Target, the replication restart DNA helicase PriA from Bacteroidota (possibly a single domain): MNRFKDKNISIYHFEDEIFVECPKCEKRAIVTKDNPKSYRSQRTLKCPNCFHSQNGRKESFAVELNCHCSHCAAELKVNMSNVNDKKETIAVKCHNCGETENYSPRNIAQEWIFDSNGKPSDTYFGLPLWLTGNFRGNNFWAFNYDHLEYLKQYISAELREKNGRTHWTMVEKLPDWMKSGKNRDKIVKLISELERK

Starting nanobody, numbered sequentially along the chain: QVQLQESGGGLVQPGGSLRLSCTASESSVKIDSMGWYRQISGKERELVARIFFARGGTDYSDSVKGRFTITRDNTKNTVYLQMNSLKRGDTAVYYCNAYIYRDGKVLSIWGQGTQVTVSS

Predicted starting complex, target first:
């Protein structure tokens, strides 16, 4: 009988090393904290396959326009994210009258965040996680192999201990489909496939 | 500081074999991966082979698949590149590379390079 003993840890325990898809070559890259003791540490992305590296987030802008067409007064809305440089003006073709005119948008400073297209992503760069899978339409993911191993031990156990404490642990917060004994063998198979990535 | 100790280069005839080795100087260092890159004269450095320590996966360039094999000694921080059926086009300086963890950071470390010359 396999027994799982909850180590009373949170998901943040595994955030020091996050495997992601490299934005250049799509192979495995590694995100680490520049200062592991700092809550607000910058992070560094390094890819051992193509040598891509990125220290911290790049500056970008959200460009927003909400105004009325200068020719027909129809409402115009434009939203652009991750724009490299401020836009003093943007050319907008009116959807109602077809006239193109320049308008002065609002520029909001932000930091560049990658678009993971709805996939699980790291919390700093927004890059898709490396260790991901699908189970009946649900996203399964882990930050690294240590995290994946911890989940495997929990899911594969026939007996699961609950530690006394005032807050739910990482494993207690897992969704019901992941905790269900009826799904155990199939999820362990998924984990085994991810271990080989 | 972690250093890479390379050996095994030299002169060989076409069709011959060589075995390169590379050892990380600190036995306790956590290694993500190690590999071999080569620089053919007048060209940029290119992947030859890489092995990932956590799951043992390997990656090879197309030009060496089936001829070269990368392996590691699990008891040492050492990788080997077995180079068979060598061709004149394999003549290059071969560099060992390692991605290692130090103080919670990932560092890329390079060896000094080892000349491999395939000539009759």
């Amino acid at each position: 009988m396999n027994r799982f003993k909850d180590k009373n840890i949170s998901i943040y325990h595994f955030e020091d090393e996050i495997f992601v898809e490299c934005p250049k070559c799509e192979k495995r890259a590694i995100v680490t904290k520049d200062n592991p003791k700092s809550y607000r540490s910058q992070r560094t992305l390094k890819c051992p396959n193509c040598f891509h590296s990125q220290n911290g987030r790049k500056e970008s802008f959200a460009v927003e326009l909400n105004c009325h067409c200068s020719h027909c007064a129809a409402e115009l809305k434009v939203n652009m994210s991750n724009v490299n440089d401020k836009k003093e003006t943007i050319a907008v073709k009116c959807h109602n009258c077809g006239e193109t005119e320049n308008y002065s948008p609002r520029n909001i400073a932000q930091e560049w965040i990658f678009d993971s297209n709805g996939k699980p992503s790291d919390t700093y760069f927004g890059l898709p996680l490396w260790l991901t899978g699908n189970f009946r339409g649900n996203n399964f993911w882990a930050f690294n192999y240590d995290h994946l191993e911890y989940l495997k031990q929990y899911i594969s156990a026939e007996l699961r201990e609950k530690n006394g404490r005032t807050h739910w642990t990482m494993v207690e917060k897992l969704p019901d489909w992941m905790k269900s004994g009826k799904n155990r063998d199939k999820i362990v198979k998924l984990i085994s496939e991810l271990e080989r990535k | 500081q972690v250093q890479l100790q390379e050996s095994g280069g030299g002169l060989v005839q076409p069709g011959g074999s060589l075995r390169l080795s590379c050892t990380a100087s600190e036995s306790s260092v956590k290694i993500d991966s190690m590999g071999w890159y080569r620089q053919i004269s007048g060209k940029e450095r290119e992947l030859v082979a890489r092995i990932f320590f956590a799951r043992g996966g390997t990656d090879y360039s197309d030009s060496v698949k089936g001829r070269f094999t990368i392996t590691r000694d699990n008891t040492k921080n050492t990788v080997y590149l077995q180079m068979n059926s060598l061709k004149r086009g394999d003549t290059a300086v071969y560099y060992c590379n390692a991605y290692i963890y130090r103080d919670g950071k990932v560092l890329s470390i390079w060896g000094q390079g080892t000349q491999v010359t395939v000539s009759s």

Every structure and binding effect here is a computational call, not a measurement.

## Design 1

Tyr99→Leu edits a CDR3 residue that packs against target Cys47, Pro48 and Phe51 and hydrogen-bonds to the Cys47 backbone. Judged against the reference (the best design so far, here the starting nanobody), it confers sharply diminished predicted binding. No reliable pose emerges. Leucine is hydrophobic, but probably lacks the broad ring and hydrogen-bond donor this patch needs.

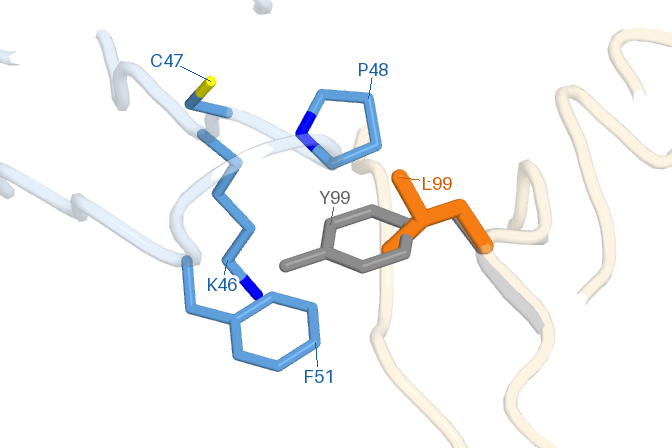
Tyr99→Leu overlaid on the reference pose near target Lys46, Cys47, Pro48 and Phe51, with the old side chain gray, the new one orange and target residues blue. Throughout, dashed lines are the polar contacts of just the one model drawn; the text counts only contacts that most of the models share.

## Design 2

Gly104→Phe adds a ring where CDR3 only grazes target Thr32, Lys33 and Pro36. Introduced into the reference, it produces a large predicted loss in binding. The binder's placement becomes uncertain. There may be no room for the ring, or the loop may need glycine's backbone freedom.

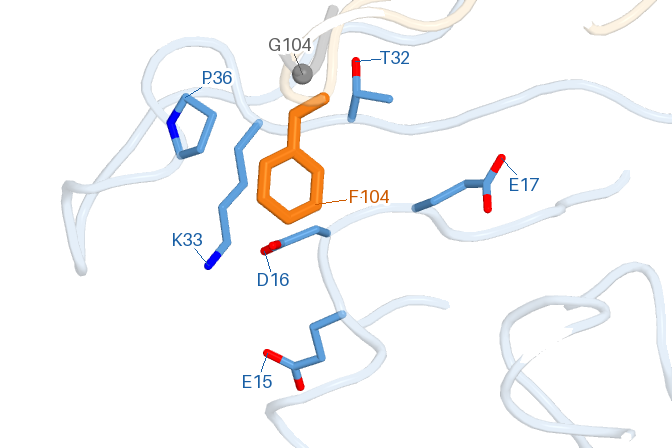
Gly104→Phe overlaid near target Thr32, Lys33 and Pro36.

## Design 3

Ser33→Phe enlarges a CDR1 residue that lightly touches target Pro48. With this edit, affinity will probably fall steeply. The model finds no convincing complex. Aromatic rings often stack well on proline, but this one likely crowds the Pro48 loop.

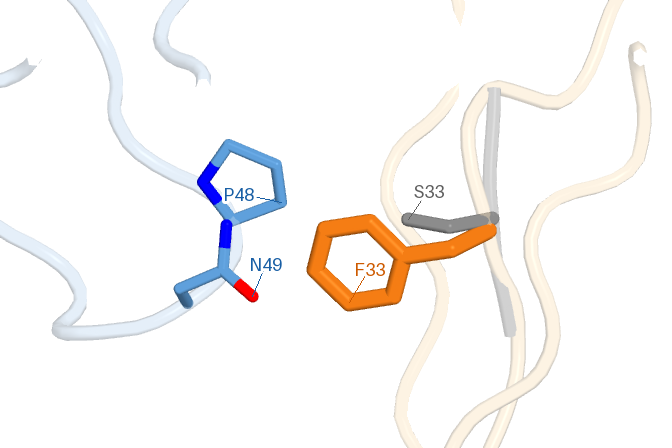
Ser33→Phe overlaid near target Pro48 and Asn49.

## Design 4

Val106→Pro edits a CDR3 residue that rests on target Ile30 and makes a backbone hydrogen bond to target Lys46. When it is modeled, the complex is strongly destabilized and has no dependable pose. Proline lacks an amide hydrogen and restricts the backbone, so it may distort the way CDR3 lies against these strands.

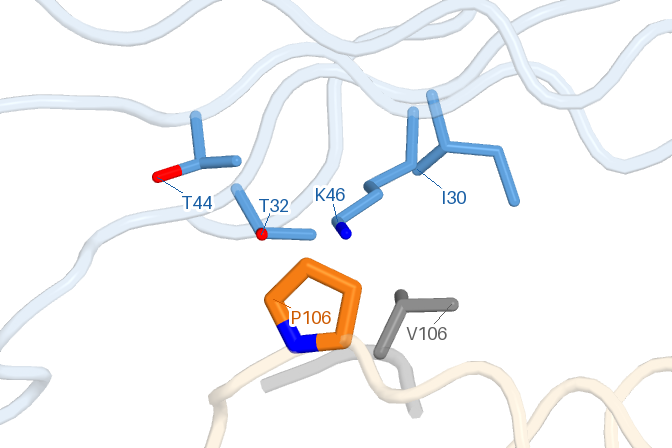
Val106→Pro beside target Ile30, Thr32 and Lys46.

## Design 5

Lys30→Leu removes a positive charge in CDR1 that makes only glancing contact with target Glu17. With leucine in place, the binder is predicted to bind far worse. No trustworthy pose remains. Lost attraction to Glu17 could contribute, but so faint a contact does not explain the size of the drop.

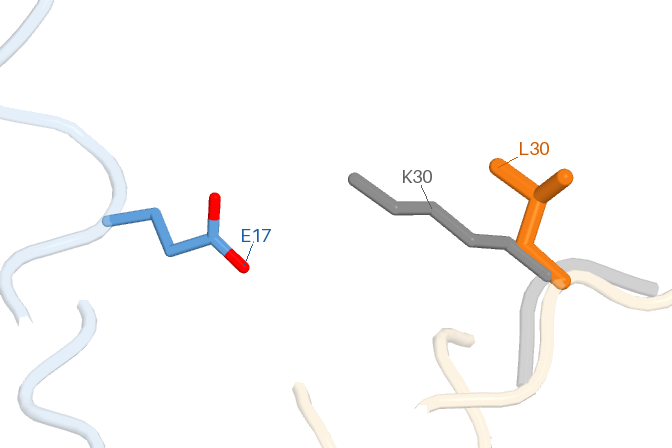
Lys30→Leu overlaid near target Glu17.

## Design 6

Asp32→Glu and Tyr99→Asn come together. In CDR1, Asp32 forms a salt bridge with target Arg28 and packs on target Ile30, while Tyr99 covers the target's Cys47, Pro48 and Phe51 patch. Applied to the reference, the pair heavily disfavors predicted binding, leaving the pose unresolved. Losing the ring fits design 1, though the longer acid may also misalign the salt bridge. The two effects cannot be separated.

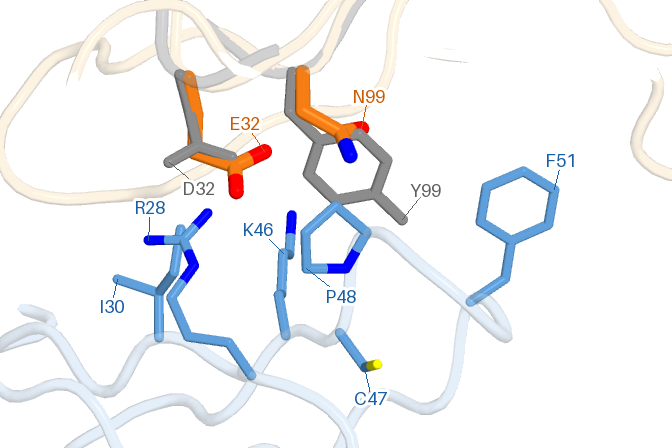
Asp32→Glu and Tyr99→Asn overlaid near target Arg28, Ile30, Pro48 and Phe51.

## Design 7

Ser33→Arg and Arg50→Lys both edit neighbors of target Pro48: Ser33 brushes it, and Arg50 in CDR2 hydrogen-bonds to its backbone. Compared with the reference, they confer much weaker predicted binding, with no settled pose. Arginine at 33 may be too bulky and would add positive charge near target Arg28, while lysine at 50 offers fewer hydrogen-bond donors. Either edit could be responsible.

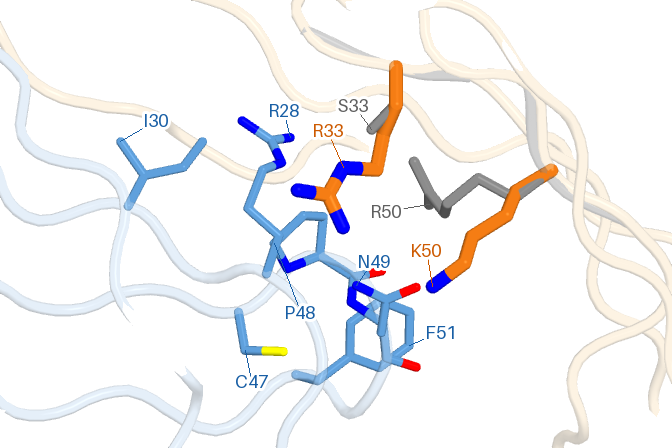
Ser33→Arg and Arg50→Lys overlaid near target Arg28, Pro48 and Asn49.

## Design 8

Gly104→Met puts a flexible side chain where CDR3 skims target Thr32, Lys33 and Pro36. It produces a large loss in computed binding, and the binder cannot be placed reliably. Since methionine fares like phenylalanine, the likely problem is added bulk or the loss of glycine's conformations, rather than ring shape.

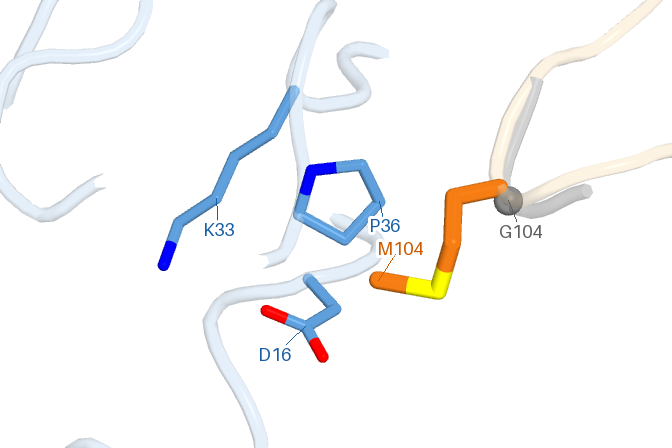
Gly104→Met overlaid near target Asp16, Lys33 and Pro36.

## Design 9

Ala54→Pro edits a CDR2 residue that leans on Tyr145 in a target helix, and Ser108→Asp edits a CDR3 residue with no consistent target contact. With both edits, affinity will probably increase.

Pro54 keeps the Tyr145 contact and Asp108 forms a salt bridge with target Lys46, although binder Val106 loses its backbone hydrogen bond to that lysine. Proline may stiffen CDR2 while the acid complements a basic surface, but neither is tested alone. Both edits carry forward in the new reference.

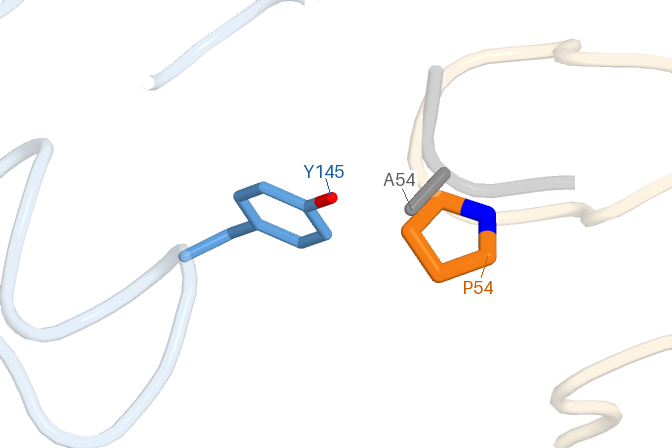
Ala54→Pro beside target Tyr145.

## Design 10

Ser33→Gln lengthens the small polar residue at the edge of target Pro48. In the model, the complex is greatly destabilized and its pose is uncertain. Glutamine is polar and neutral like serine, which points to size as the likely difficulty it shares with phenylalanine and arginine.

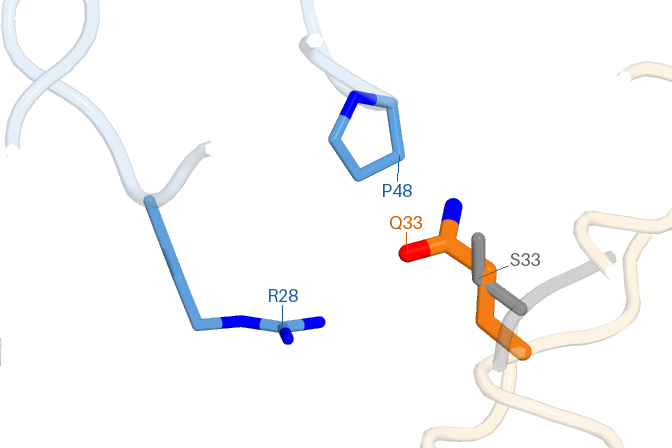
Ser33→Gln beside target Arg28 and Pro48.

## Design 11

Tyr101→Arg replaces a CDR3 ring that both packs against and hydrogen-bonds to target Glu17. With arginine in place, the binder is expected to bind much worse. No credible pose appears. A salt bridge looks possible on paper, but charge apparently cannot substitute for tyrosine's flat surface and well-placed hydroxyl.

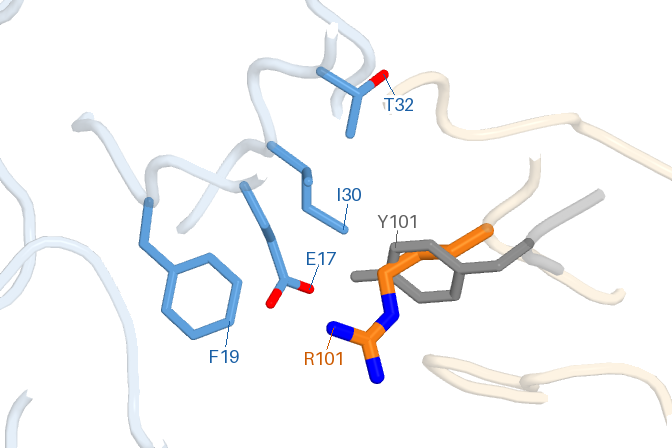
Tyr101→Arg overlaid near target Glu17, Phe19 and Ile30.

## Design 12

Asp32→Ser removes the acid that pairs with target Arg28 and touches Ile30. Arg55→Ile edits a CDR2 residue that, in the reference, lies against target Tyr145. Together they strongly disfavor predicted binding.

The binder shifts, with Ser32 hydrogen-bonding to target Glu17 and Ile55 resting on target Glu195. Other contacts appear, including a salt bridge from binder Lys30 to target Asp146. However, binder Asp59 loses its salt bridge to target Lys27, and Tyr99 loses its Lys46 packing and Cys47 hydrogen bond. The Arg28 pairing may help hold the pose, though this double edit does not isolate it.

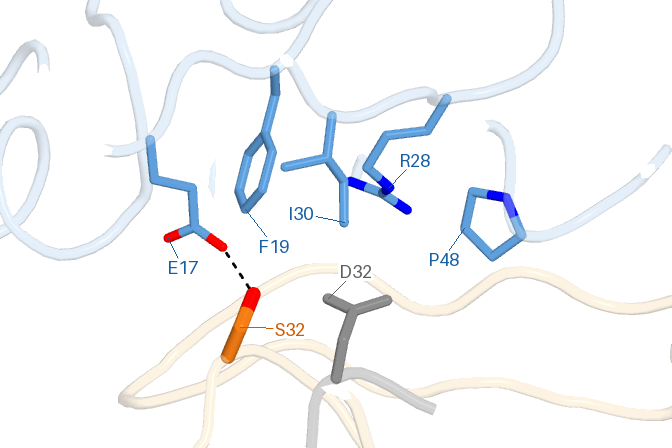
Asp32→Ser beside target Glu17, Arg28 and Ile30.

## Design 13

Ser33→Thr adds a methyl group to the CDR1 residue grazing target Pro48. Judged against the reference, it confers improved predicted binding.

Thr33 lightly touches both Arg28 and Pro48 of the target. Binder Arg50 gains a hydrogen bond to target Asn49 and Tyr101 packs on target Ile30, while the salt bridge from Asp59 to target Lys27 disappears. Threonine probably fills a small space that longer side chains overfill, and may settle its neighbors. The edit joins the reference.

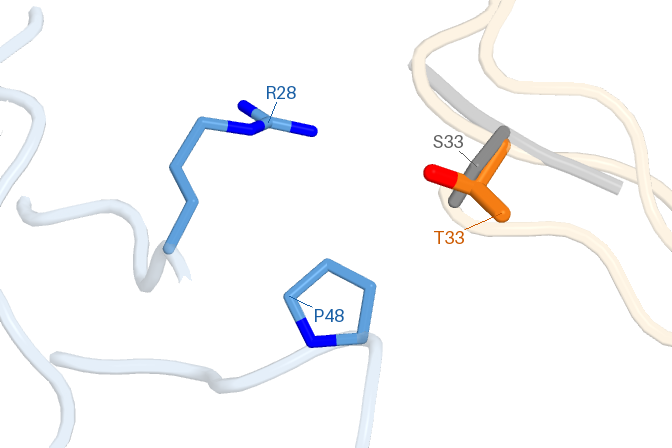
Ser33→Thr beside target Arg28 and Pro48.

## Design 14

Tyr99→Gln replaces the ring now lying across target Lys46, Cys47, Pro48 and Phe51 and hydrogen-bonding to the Cys47 backbone. It produces a steep predicted loss in binding, with no well-defined pose. Glutamine can donate hydrogen bonds, so polarity without an aromatic face seems no more sufficient than leucine's hydrophobicity.

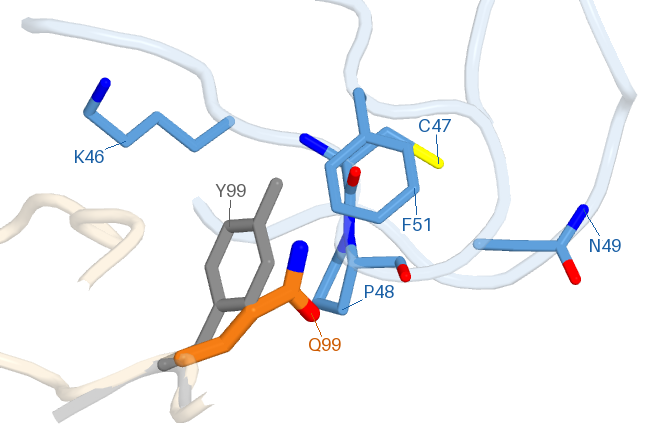
Tyr99→Gln overlaid near target Lys46, Cys47, Pro48 and Phe51.

## Design 15

Tyr99→Trp sets a larger ring system against the same four target residues. With this edit, affinity will probably rise.

Trp99 packs on all four and hydrogen-bonds to the backbone of Pro48 instead of Cys47. Binder Arg50 gains a bond to the target's Asn49 backbone, and Asp108 packs on target Phe51. Asp32 and Tyr101 stop packing on target Ile30, and Val106 gives up a backbone bond to target Thr32. Tryptophan likely suits the patch because it combines a broad aromatic face with a donor, unlike leucine, asparagine or glutamine. It is carried forward.

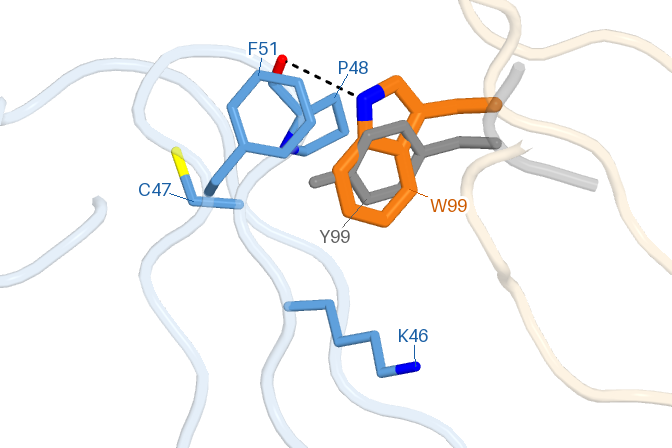
Tyr99→Trp beside target Lys46, Cys47, Pro48 and Phe51.

## Design 16

Pro54→His edits the CDR2 contact with target Tyr145, and Asn97→Tyr enlarges a CDR3 residue just touching target Phe51. When the pair is modeled, the complex is severely destabilized and no firm pose survives. Tyrosine may crowd Phe51, already flanked by binder aromatics, or histidine may fit Tyr145 less snugly than proline. Neither can be singled out.

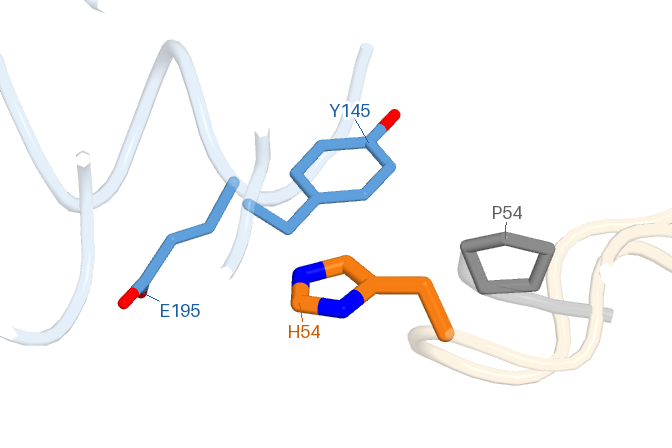
Pro54→His beside target Tyr145 and Glu195.

## What the predictions favor

The best overall is design 15, carrying Ser33→Thr, Ala54→Pro, Tyr99→Trp and Ser108→Asp. Its interface is confidently modeled, and it is predicted to bind far better than the starting nanobody.

Final sequence: QVQLQESGGGLVQPGGSLRLSCTASESSVKIDTMGWYRQISGKERELVARIFFPRGGTDYSDSVKGRFTITRDNTKNTVYLQMNSLKRGDTAVYYCNAWIYRDGKVLDIWGQGTQVTVSS

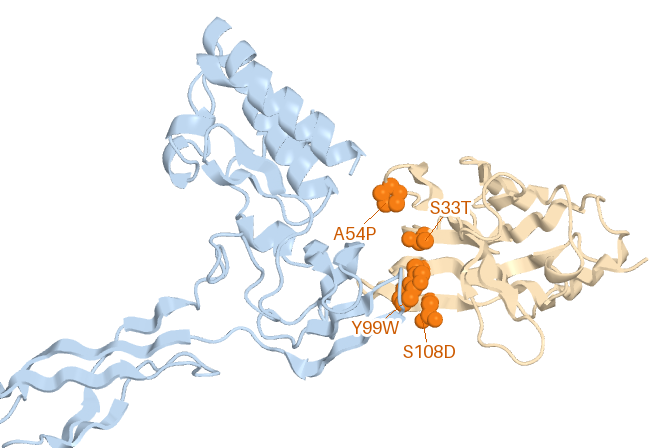
The final complex, with the target pale blue, the binder pale orange and the edited side chains as orange spheres.

The predictions center the interface on the target stretch from Lys46 to Phe51. They favor an aromatic hydrogen-bond donor at binder position 99, tryptophan above tyrosine. Around it, framework Tyr37 and Trp110 pack on target Phe51, Arg50 hydrogen-bonds to target Asn49 despite the like charge of nearby Lys27, and Val106 rests on target Ile30 and Lys46.

Further out, the favored binder keeps Asp32 paired with target Arg28, Tyr101 on target Glu17, Lys105 against target Asp34, and Pro54 and Arg55 on target Tyr145. Pro54 and Asp108 are supported only as a pair, and in the final model Asp108 packs on Phe51 rather than bridging to Lys46.

Light contact does not imply spare room: the predictions favor a small residue at 33, preferably threonine, and glycine at 104. They argue against bulk at either site, non-aromatic residues at 99, leucine at 30, arginine at 101 and proline at 106.